The target is a MarR family transcriptional regulator from Paracoccaceae: MSVSQVPATDPFHDDPDPETGYNRLWINLLRVQRSTMARVARELRAHGIGDPLWSEILVQLDRAGEAGIVMSELEQRLMCPQYSLSRHIARMEELGYVRGAGAKGPGRAKKVTLTPEGRAKMDEIDPIFSHIMQQEFSTRLSTEEAYDMVRYLIRLYP

The starting design is a 65-residue minibinder: MRRYRALFFFLESLLFQRYLELKEYAEENGGDIKEVLEFFKKAMKELTDYFDEDSKDSKDFLALI

Here is the predicted structure of the unmutated complex.
């Protein structure tokens, strides 16, 4: 049942060569990843999160607490170039999610902190991820099927 | 923990993507690939600690890279 030796019910038994199977794997991994990420981005935007990176920024600021975190350290923890991070911080400050240095202030020494509005936003988006995982996976695959896929995917890690 | 698990893995995936981009850049420009990996592992540990995530999945993945 779990191996490719199931004859008459195998929808791929007419594939012309083994390369076709690997090509099917490749395109379907891309399709699922891209559609899932597009849905995540859409749901985040609908809740006032203009970029998925903002979710990471909110977490880093909550972790840092009232002391906040300097831009250079935030850049390192996110592995994100300063020019990109500064733009995102400026947008988030304009929306009231963060406070402090702002993207246009003096360089990497400025501290950024999470506002109460930013913390509330993080709590607002947390259920979104649980819901998406339910819709994308658990309504379409059994638990056993999900673990079968995981076992194969882990073999593909470097 | 249940709610934060999905968010944790989403954030891990974004950080991993940026790690891969930086690793590729370092490979092409004679940069320090080992340093990039160490930054990624440090960032992942802090994320794991924040979520109190005791995922064997993430630990096994990090041990392979």
């Amino acid at each position: 049942m779990s191996v490719s030796q199931v004859p008459a019910t195998d929808p791929f038994h007419d594939d012309p060569d083994p390369e076709t199977g690997y090509n099917r794997l490749w395109i379907n991994l891309l399709r699922v990843q891209r559609s899932t990420m597009a849905r995540v981005a859409r749901e985040l935007r609908a809740h006032g999160i203009g970029d998925p990176l903002w979710s990471e920024i909110l977490v880093q600021l909550d972790r840092a607490g009232e002391a906040g975190i300097v831009m250079s350290e935030l850049e390192q923890r996110l592995m994100c170039p300063q020019y990109s991070l500064s733009r995102h911080i400026a947008r988030m400050e304009e929306l009231g999610y963060v406070r402090g240095a702002g993207a246009k202030g003096p360089g990497r020494a400025k501290k950024v902190t999470l506002t109460p509005e930013g913390r509330a936003k993080m709590d607002e988006i947390d259920p979104i991820f649980s819901h998406i995982m339910q819709q994308e996976f658990s309504t379409r695959l059994s638990t056993e099927e999900a673990y079968d896929m995981v076992r194969y995917l882990i073999r593909l890690y470097p | 923990m249940r709610r934060y698990r999905a968010l944790f893995f989403f954030l891990e995936s974004l950080l991993f993507q940026r790690y891969l981009e930086l690793k590729e850049y370092a490979e092409e420009n004679g940069g320090d690939i080992k340093e990039v990996l160490e930054f990624f592992k440090k960032a992942m540990k802090e994320l794991t600690d924040y979520f109190d995530e005791d995922s064997k999945d993430s630990k096994d993945f990090l041990a392979l890279i």

The site is mostly helical. The binder's first helix lies against a hydrophobic patch around the target's Phe129 and runs past Glu56 to Met79. Its second helix meets Val59, Asp62, Arg63 and Arg77, and its third reaches Tyr157. Every structure and binding effect here is computed rather than measured.

Would the binder bind better or worse after changing arginine 2 to glutamate and alanine 6 to glutamine? Arg2 has no lasting contact, while Ala6 rests on the target's Phe129. Far worse, the prediction says, so we keep the starting design. No reliable bound arrangement emerges. Glutamine may be too long and polar beside that ring, though the charge reversal could also matter.

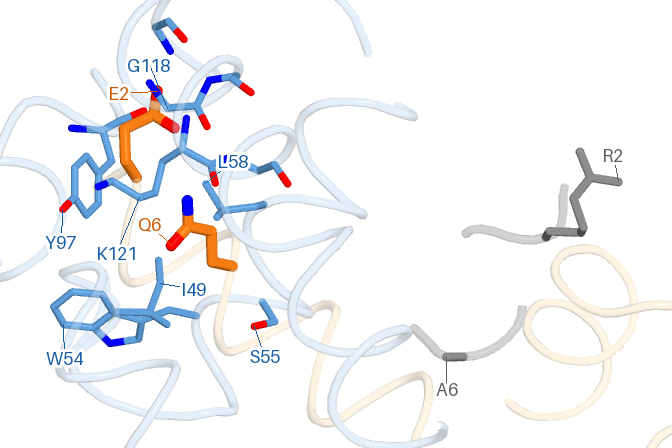
Glu2 and Gln6, overlaid on the starting pose near the target's Trp54, Ser55 and Met122, with old side chains gray, new ones orange and target residues blue. These views use one predicted model apiece and draw its polar contacts as dashes; the text goes by what most predictions agree on, which may be fewer bonds.

Is changing arginine 3 to tyrosine and leucine 11 to tyrosine a gain or a loss, in your view? Arg3 has no steady partner, and Leu11 touches the target's Ser55, Glu56 and Val59. Seemingly a large loss in predicted binding. The model cannot place the binder with confidence, perhaps because an aromatic ring crowds position 11.

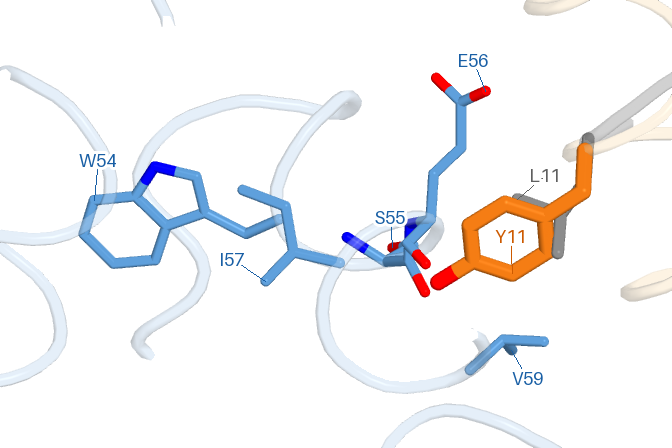
Leucine 11 to tyrosine, overlaid on the starting pose beside the target's Ser55, Glu56 and Val59.

Does changing alanine 6 to proline and phenylalanine 39 to glutamine improve recognition? Ala6 sits on the target's Phe129, while Phe39 only grazes Met79. Yes, predicted recognition improves, and this becomes the running best. Pro6 keeps the Phe129 contact, and Gln39 lies against Gln76 and Met79, hydrogen bonding to the Gln76 backbone. Proline is compact, nonpolar and suited to a helix's first turn, but either substitution could explain the gain.

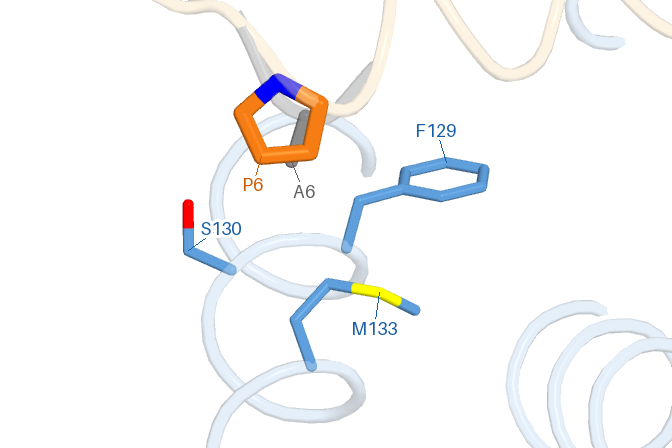
Alanine 6 to proline, with the target's Phe129, Ser130 and Met133.

What is the net effect of changing arginine 5 to glutamate and aspartate 57 to glutamate? Arg5 forms a salt bridge with the target's Asp126, and Asp57 brushes Ile154 and Tyr157. Essentially none is predicted, so neither is kept. Glu57 reaches Ile154 and hydrogen bonds to Tyr157, while Glu5 puts negative charge near Asp126. The effects may cancel.

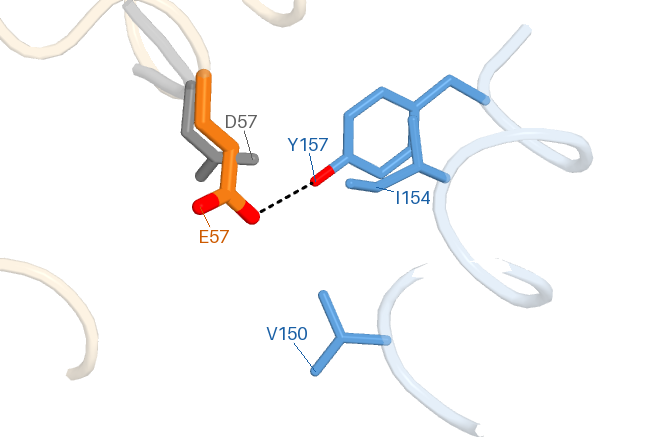
Aspartate 57 to glutamate, with the target's Val150, Ile154 and Tyr157.

Does changing phenylalanine 10 to valine and tyrosine 50 to asparagine help or hurt? Phe10 nestles among the target's Met37, Val40, Pro52 and Phe129. Tyr50 lies against Val59, Asp62 and Arg63, hydrogen bonding to Asp62. It hurts predicted binding badly. Val10 retains only Met37 and Phe129, Asn50 has no steady partner, and the binder's Phe51 leaves Val59. New contacts elsewhere, including a salt bridge from the binder's Asp49 to Arg63, apparently cannot replace the aromatic packing.

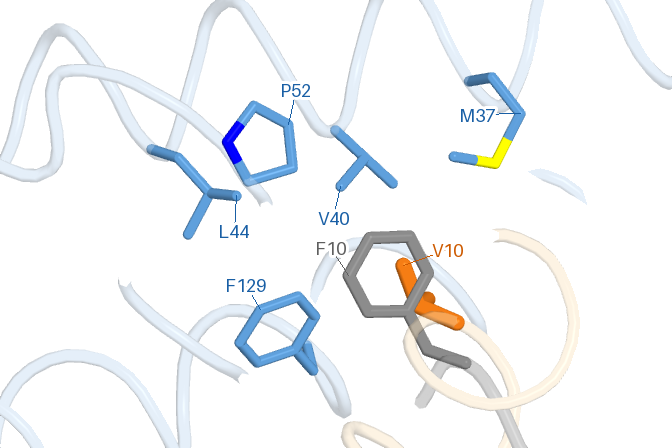
Phenylalanine 10 to valine, with the target's Met37, Val40, Pro52 and Phe129.

Starting from those same contacts, would binding be better or worse with phenylalanine 10 to aspartate and tyrosine 50 to tryptophan? Much worse, the model suggests, and it finds no convincing complex. Burying a charge in a hydrophobic pocket is probably costly, and tryptophan cannot reproduce tyrosine's hydroxyl.

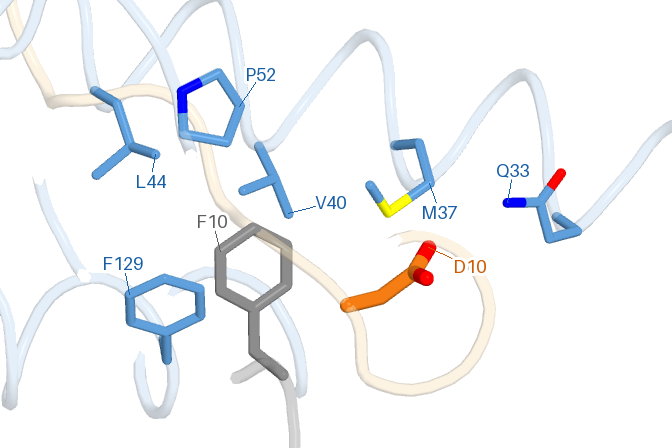
Phenylalanine 10 to aspartate, overlaid on the running best's pose among the target's Met37, Val40, Pro52 and Phe129.

Would you call arginine 18 to phenylalanine, with alanine 43 to glutamine, a gain or a loss? Arg18 forms a salt bridge with the target's Glu56, hydrogen bonds to the Leu78 backbone and touches Met79. Ala43 just reaches Arg77. Seemingly a heavy predicted loss, with the binder's placement left uncertain. Phenylalanine offers neither charge nor a hydrogen bond donor, a likely cause, though Gln43 may contribute.

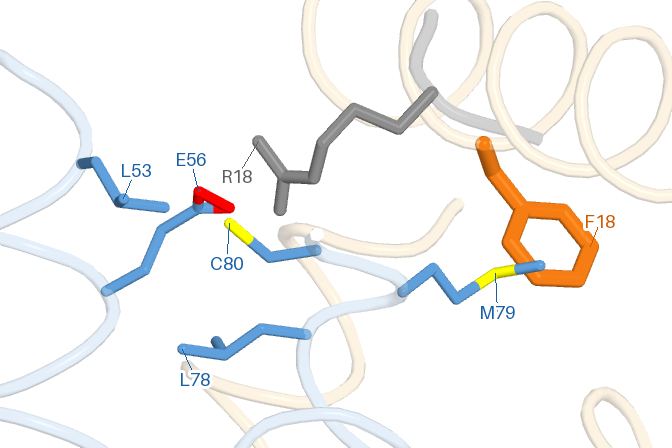
Arginine 18 to phenylalanine, overlaid on the running best's pose by the target's Glu56, Leu78 and Met79.

Do leucine 11 to lysine and glutamate 46 to glutamine improve recognition? Leu11 still meets the target's Ser55, Glu56 and Val59, and Glu46 forms salt bridges with Arg63 and Arg77. No, predicted recognition worsens sharply, and no dependable pose appears. Even with Glu56 nearby, lysine may be too long and charged for this spot, while Gln46 gives up the charge that complements the arginines.

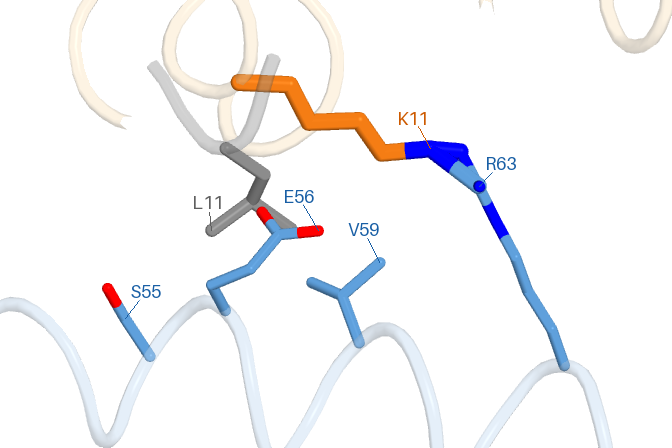
Leucine 11 to lysine, with the target's Ser55, Glu56, Val59 and Arg63.

What is the net effect of leucine 11 to asparagine, at that same spot, with aspartate 49 to glutamate? Asp49 has no regular partner. A large net loss is predicted, without a trustworthy complex. Asparagine is close to leucine in size, so its polarity is the suspect, although Glu49 is not tested alone.

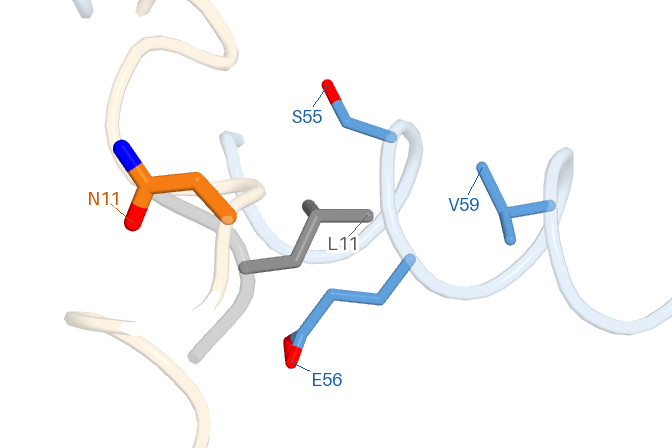
Leucine 11 to asparagine, overlaid on the running best's pose beside the target's Ser55, Glu56 and Val59.

Do leucine 14 to valine and arginine 18 to valine help or hurt? Leu14 leans on the target's Pro52 and Glu56, and Arg18 links Glu56 to the Leu78 backbone. They hurt greatly in the prediction, which settles on no clear pose. Valines probably fall short of these partners, and they favor helices less than the residues they replace.

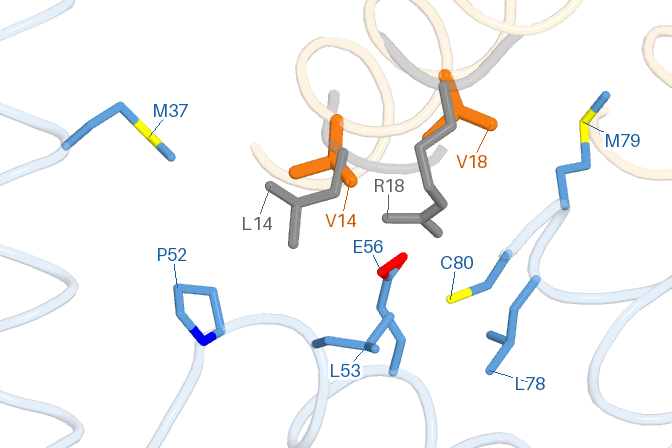
Leucine 14 and arginine 18 to valine, overlaid on the running best's pose near the target's Pro52, Glu56 and Leu78.

Would binding be better or worse after glutamine 39 to asparagine and glutamate 46 to serine? Gln39 holds the target's Gln76 and Met79, and Glu46 pairs with Arg63 and Arg77. Neither, it is expected to be similar, and the running best stays. Asn39 merely skims Met79, and Ser46 trades the salt bridges for a hydrogen bond to Gln60. The lost interactions therefore seem dispensable, which casts suspicion on Lys11 in the earlier step with Gln46.

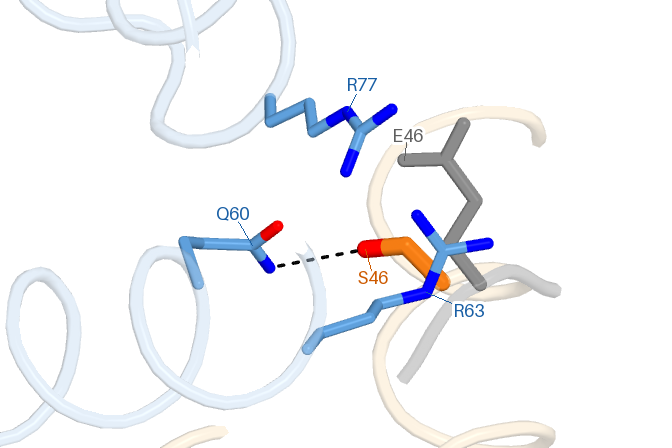
Glutamate 46 to serine, with the target's Gln60, Arg63 and Arg77.

Is leucine 7 to arginine, with tyrosine 50 to tryptophan, a gain or a loss? Leu7 contacts the target's Ile125, Asp126 and Phe129, and Tyr50 sits against Val59, Asp62 and Arg63. Seemingly a steep predicted loss, with no credible bound structure. Arginine brings charge to a largely nonpolar patch, and tryptophan may fit poorly, but we cannot separate the two.

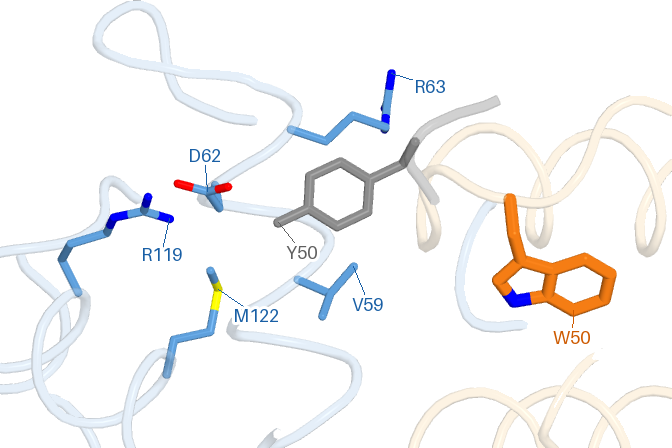
Tyrosine 50 to tryptophan, overlaid on the running best's pose by the target's Val59, Asp62 and Arg63.

Do leucine 11 to threonine and arginine 18 to methionine improve recognition? Both original residues meet the target's Glu56, one by packing and the other through charge. No, computed recognition is far worse, and the pose is unresolved. Like phenylalanine and valine, methionine cannot supply Arg18's polar bonds, and threonine adds a possibly unwelcome hydroxyl.

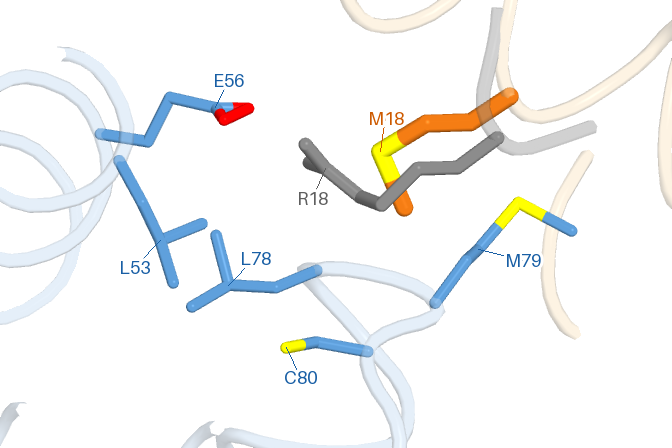
Arginine 18 to methionine, overlaid on the running best's pose near the target's Glu56, Leu78 and Met79.

What is the net effect of tyrosine 4 to serine and leucine 11 to valine? Tyr4 makes no lasting contact, while Leu11 spans the target's Ser55, Glu56 and Val59. A net gain in predicted binding, and both are carried forward. Val11 touches only Glu56, and Ser4 hydrogen bonds to Asp126, which loses its salt bridge with the binder's Arg5. The binder's Arg3 now rests on Met122 and forms salt bridges with Asp62 and Asp123. This newly anchored tail may supply the gain, with valine simply tolerated.

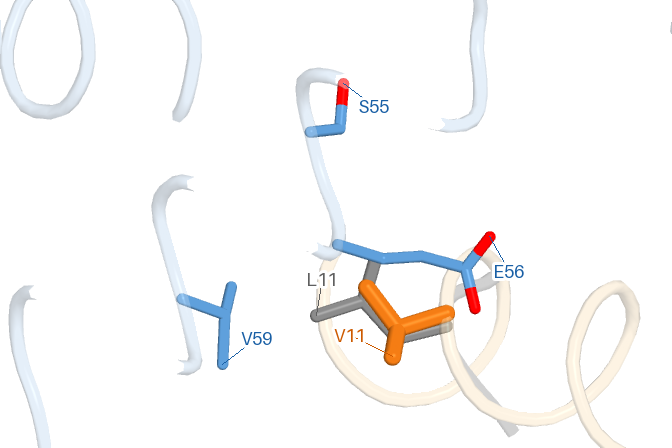
Leucine 11 to valine, with the target's Ser55, Glu56 and Val59.

Do leucine 22 to valine and leucine 64 to serine help or hurt? Leu22 touches the target's Met79, and Leu64 touches Tyr157. They help, by prediction, and join the running best. Val22 scarcely reaches Met79, Ser64 lies against Pro158, and the binder's Phe61 loses its contact with Pro158. These contacts do not explain the improvement.

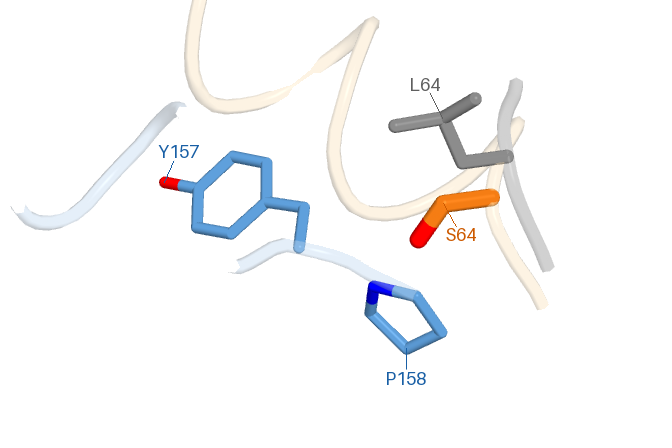
Leucine 64 to serine, with the target's Tyr157 and Pro158.

Would binding be better or worse after valine 11 to threonine and leucine 47 to serine? Val11 rests on the target's Glu56, and Leu47 lightly touches Val59 and Gln60. Far worse, the model indicates. Thr11 keeps Glu56, and Ser47 hydrogen bonds to Gln60 and Arg63. However, the binder's Tyr50 leaves Val59, while its Glu46 yields Arg63 to Asp49 and approaches the like-charged Glu73. Making these nonpolar positions polar may shift the second helix.

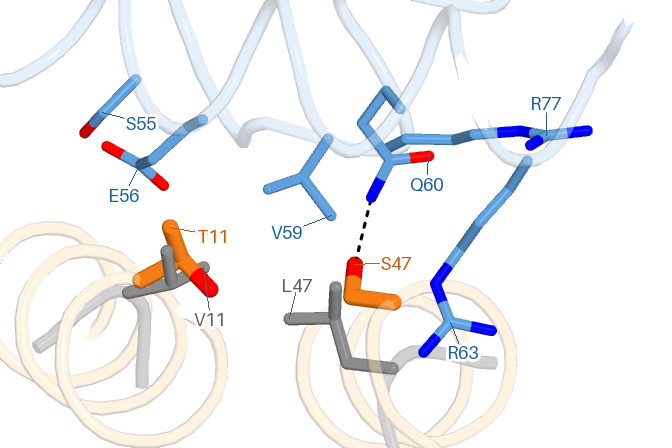
Valine 11 to threonine and leucine 47 to serine, with the target's Glu56, Val59, Gln60 and Arg63.

The overall best carries Ser4, Pro6, Val11, Val22, Gln39 and Ser64. It has a confidently modelled interface and is predicted to bind far better than the start: MRRSRPLFFFVESLLFQRYLEVKEYAEENGGDIKEVLEQFKKAMKELTDYFDEDSKDSKDFLASI

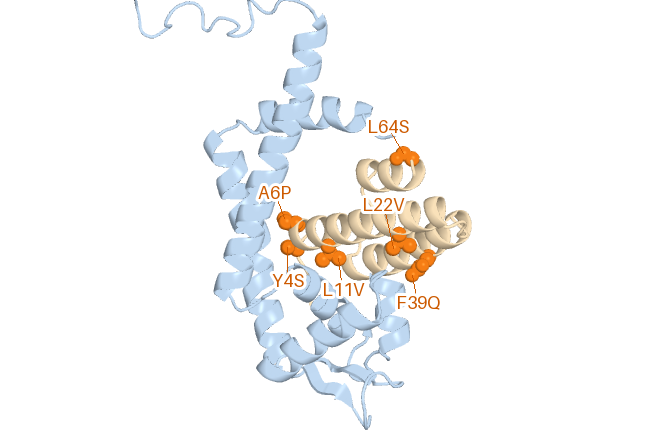
The final complex, with the target pale blue, the binder pale orange and side chains that differ from the start as orange spheres.

What, then, does this target want? Substitutions come in pairs, so each preference is an inference. The predictions favor a nonpolar face on the binder's first helix: a compact residue at 6 and leucine at 7 against the target's Phe129, phenylalanine at 10 in the adjoining pocket, valine or leucine at 11, and leucine at 14. They favor Arg18 linking the target's Glu56 and Leu78, Tyr50 meeting Val59 and Asp62, and a tail whose Arg3 and Ser4 engage the target's aspartates. Binder positions 39 and 46 appear more forgiving. The predictions discourage charge at 7 or 10, polar or bulky residues at 11, a polar residue at 47, smaller side chains at 10 or 14, and replacing Arg18 or Tyr50.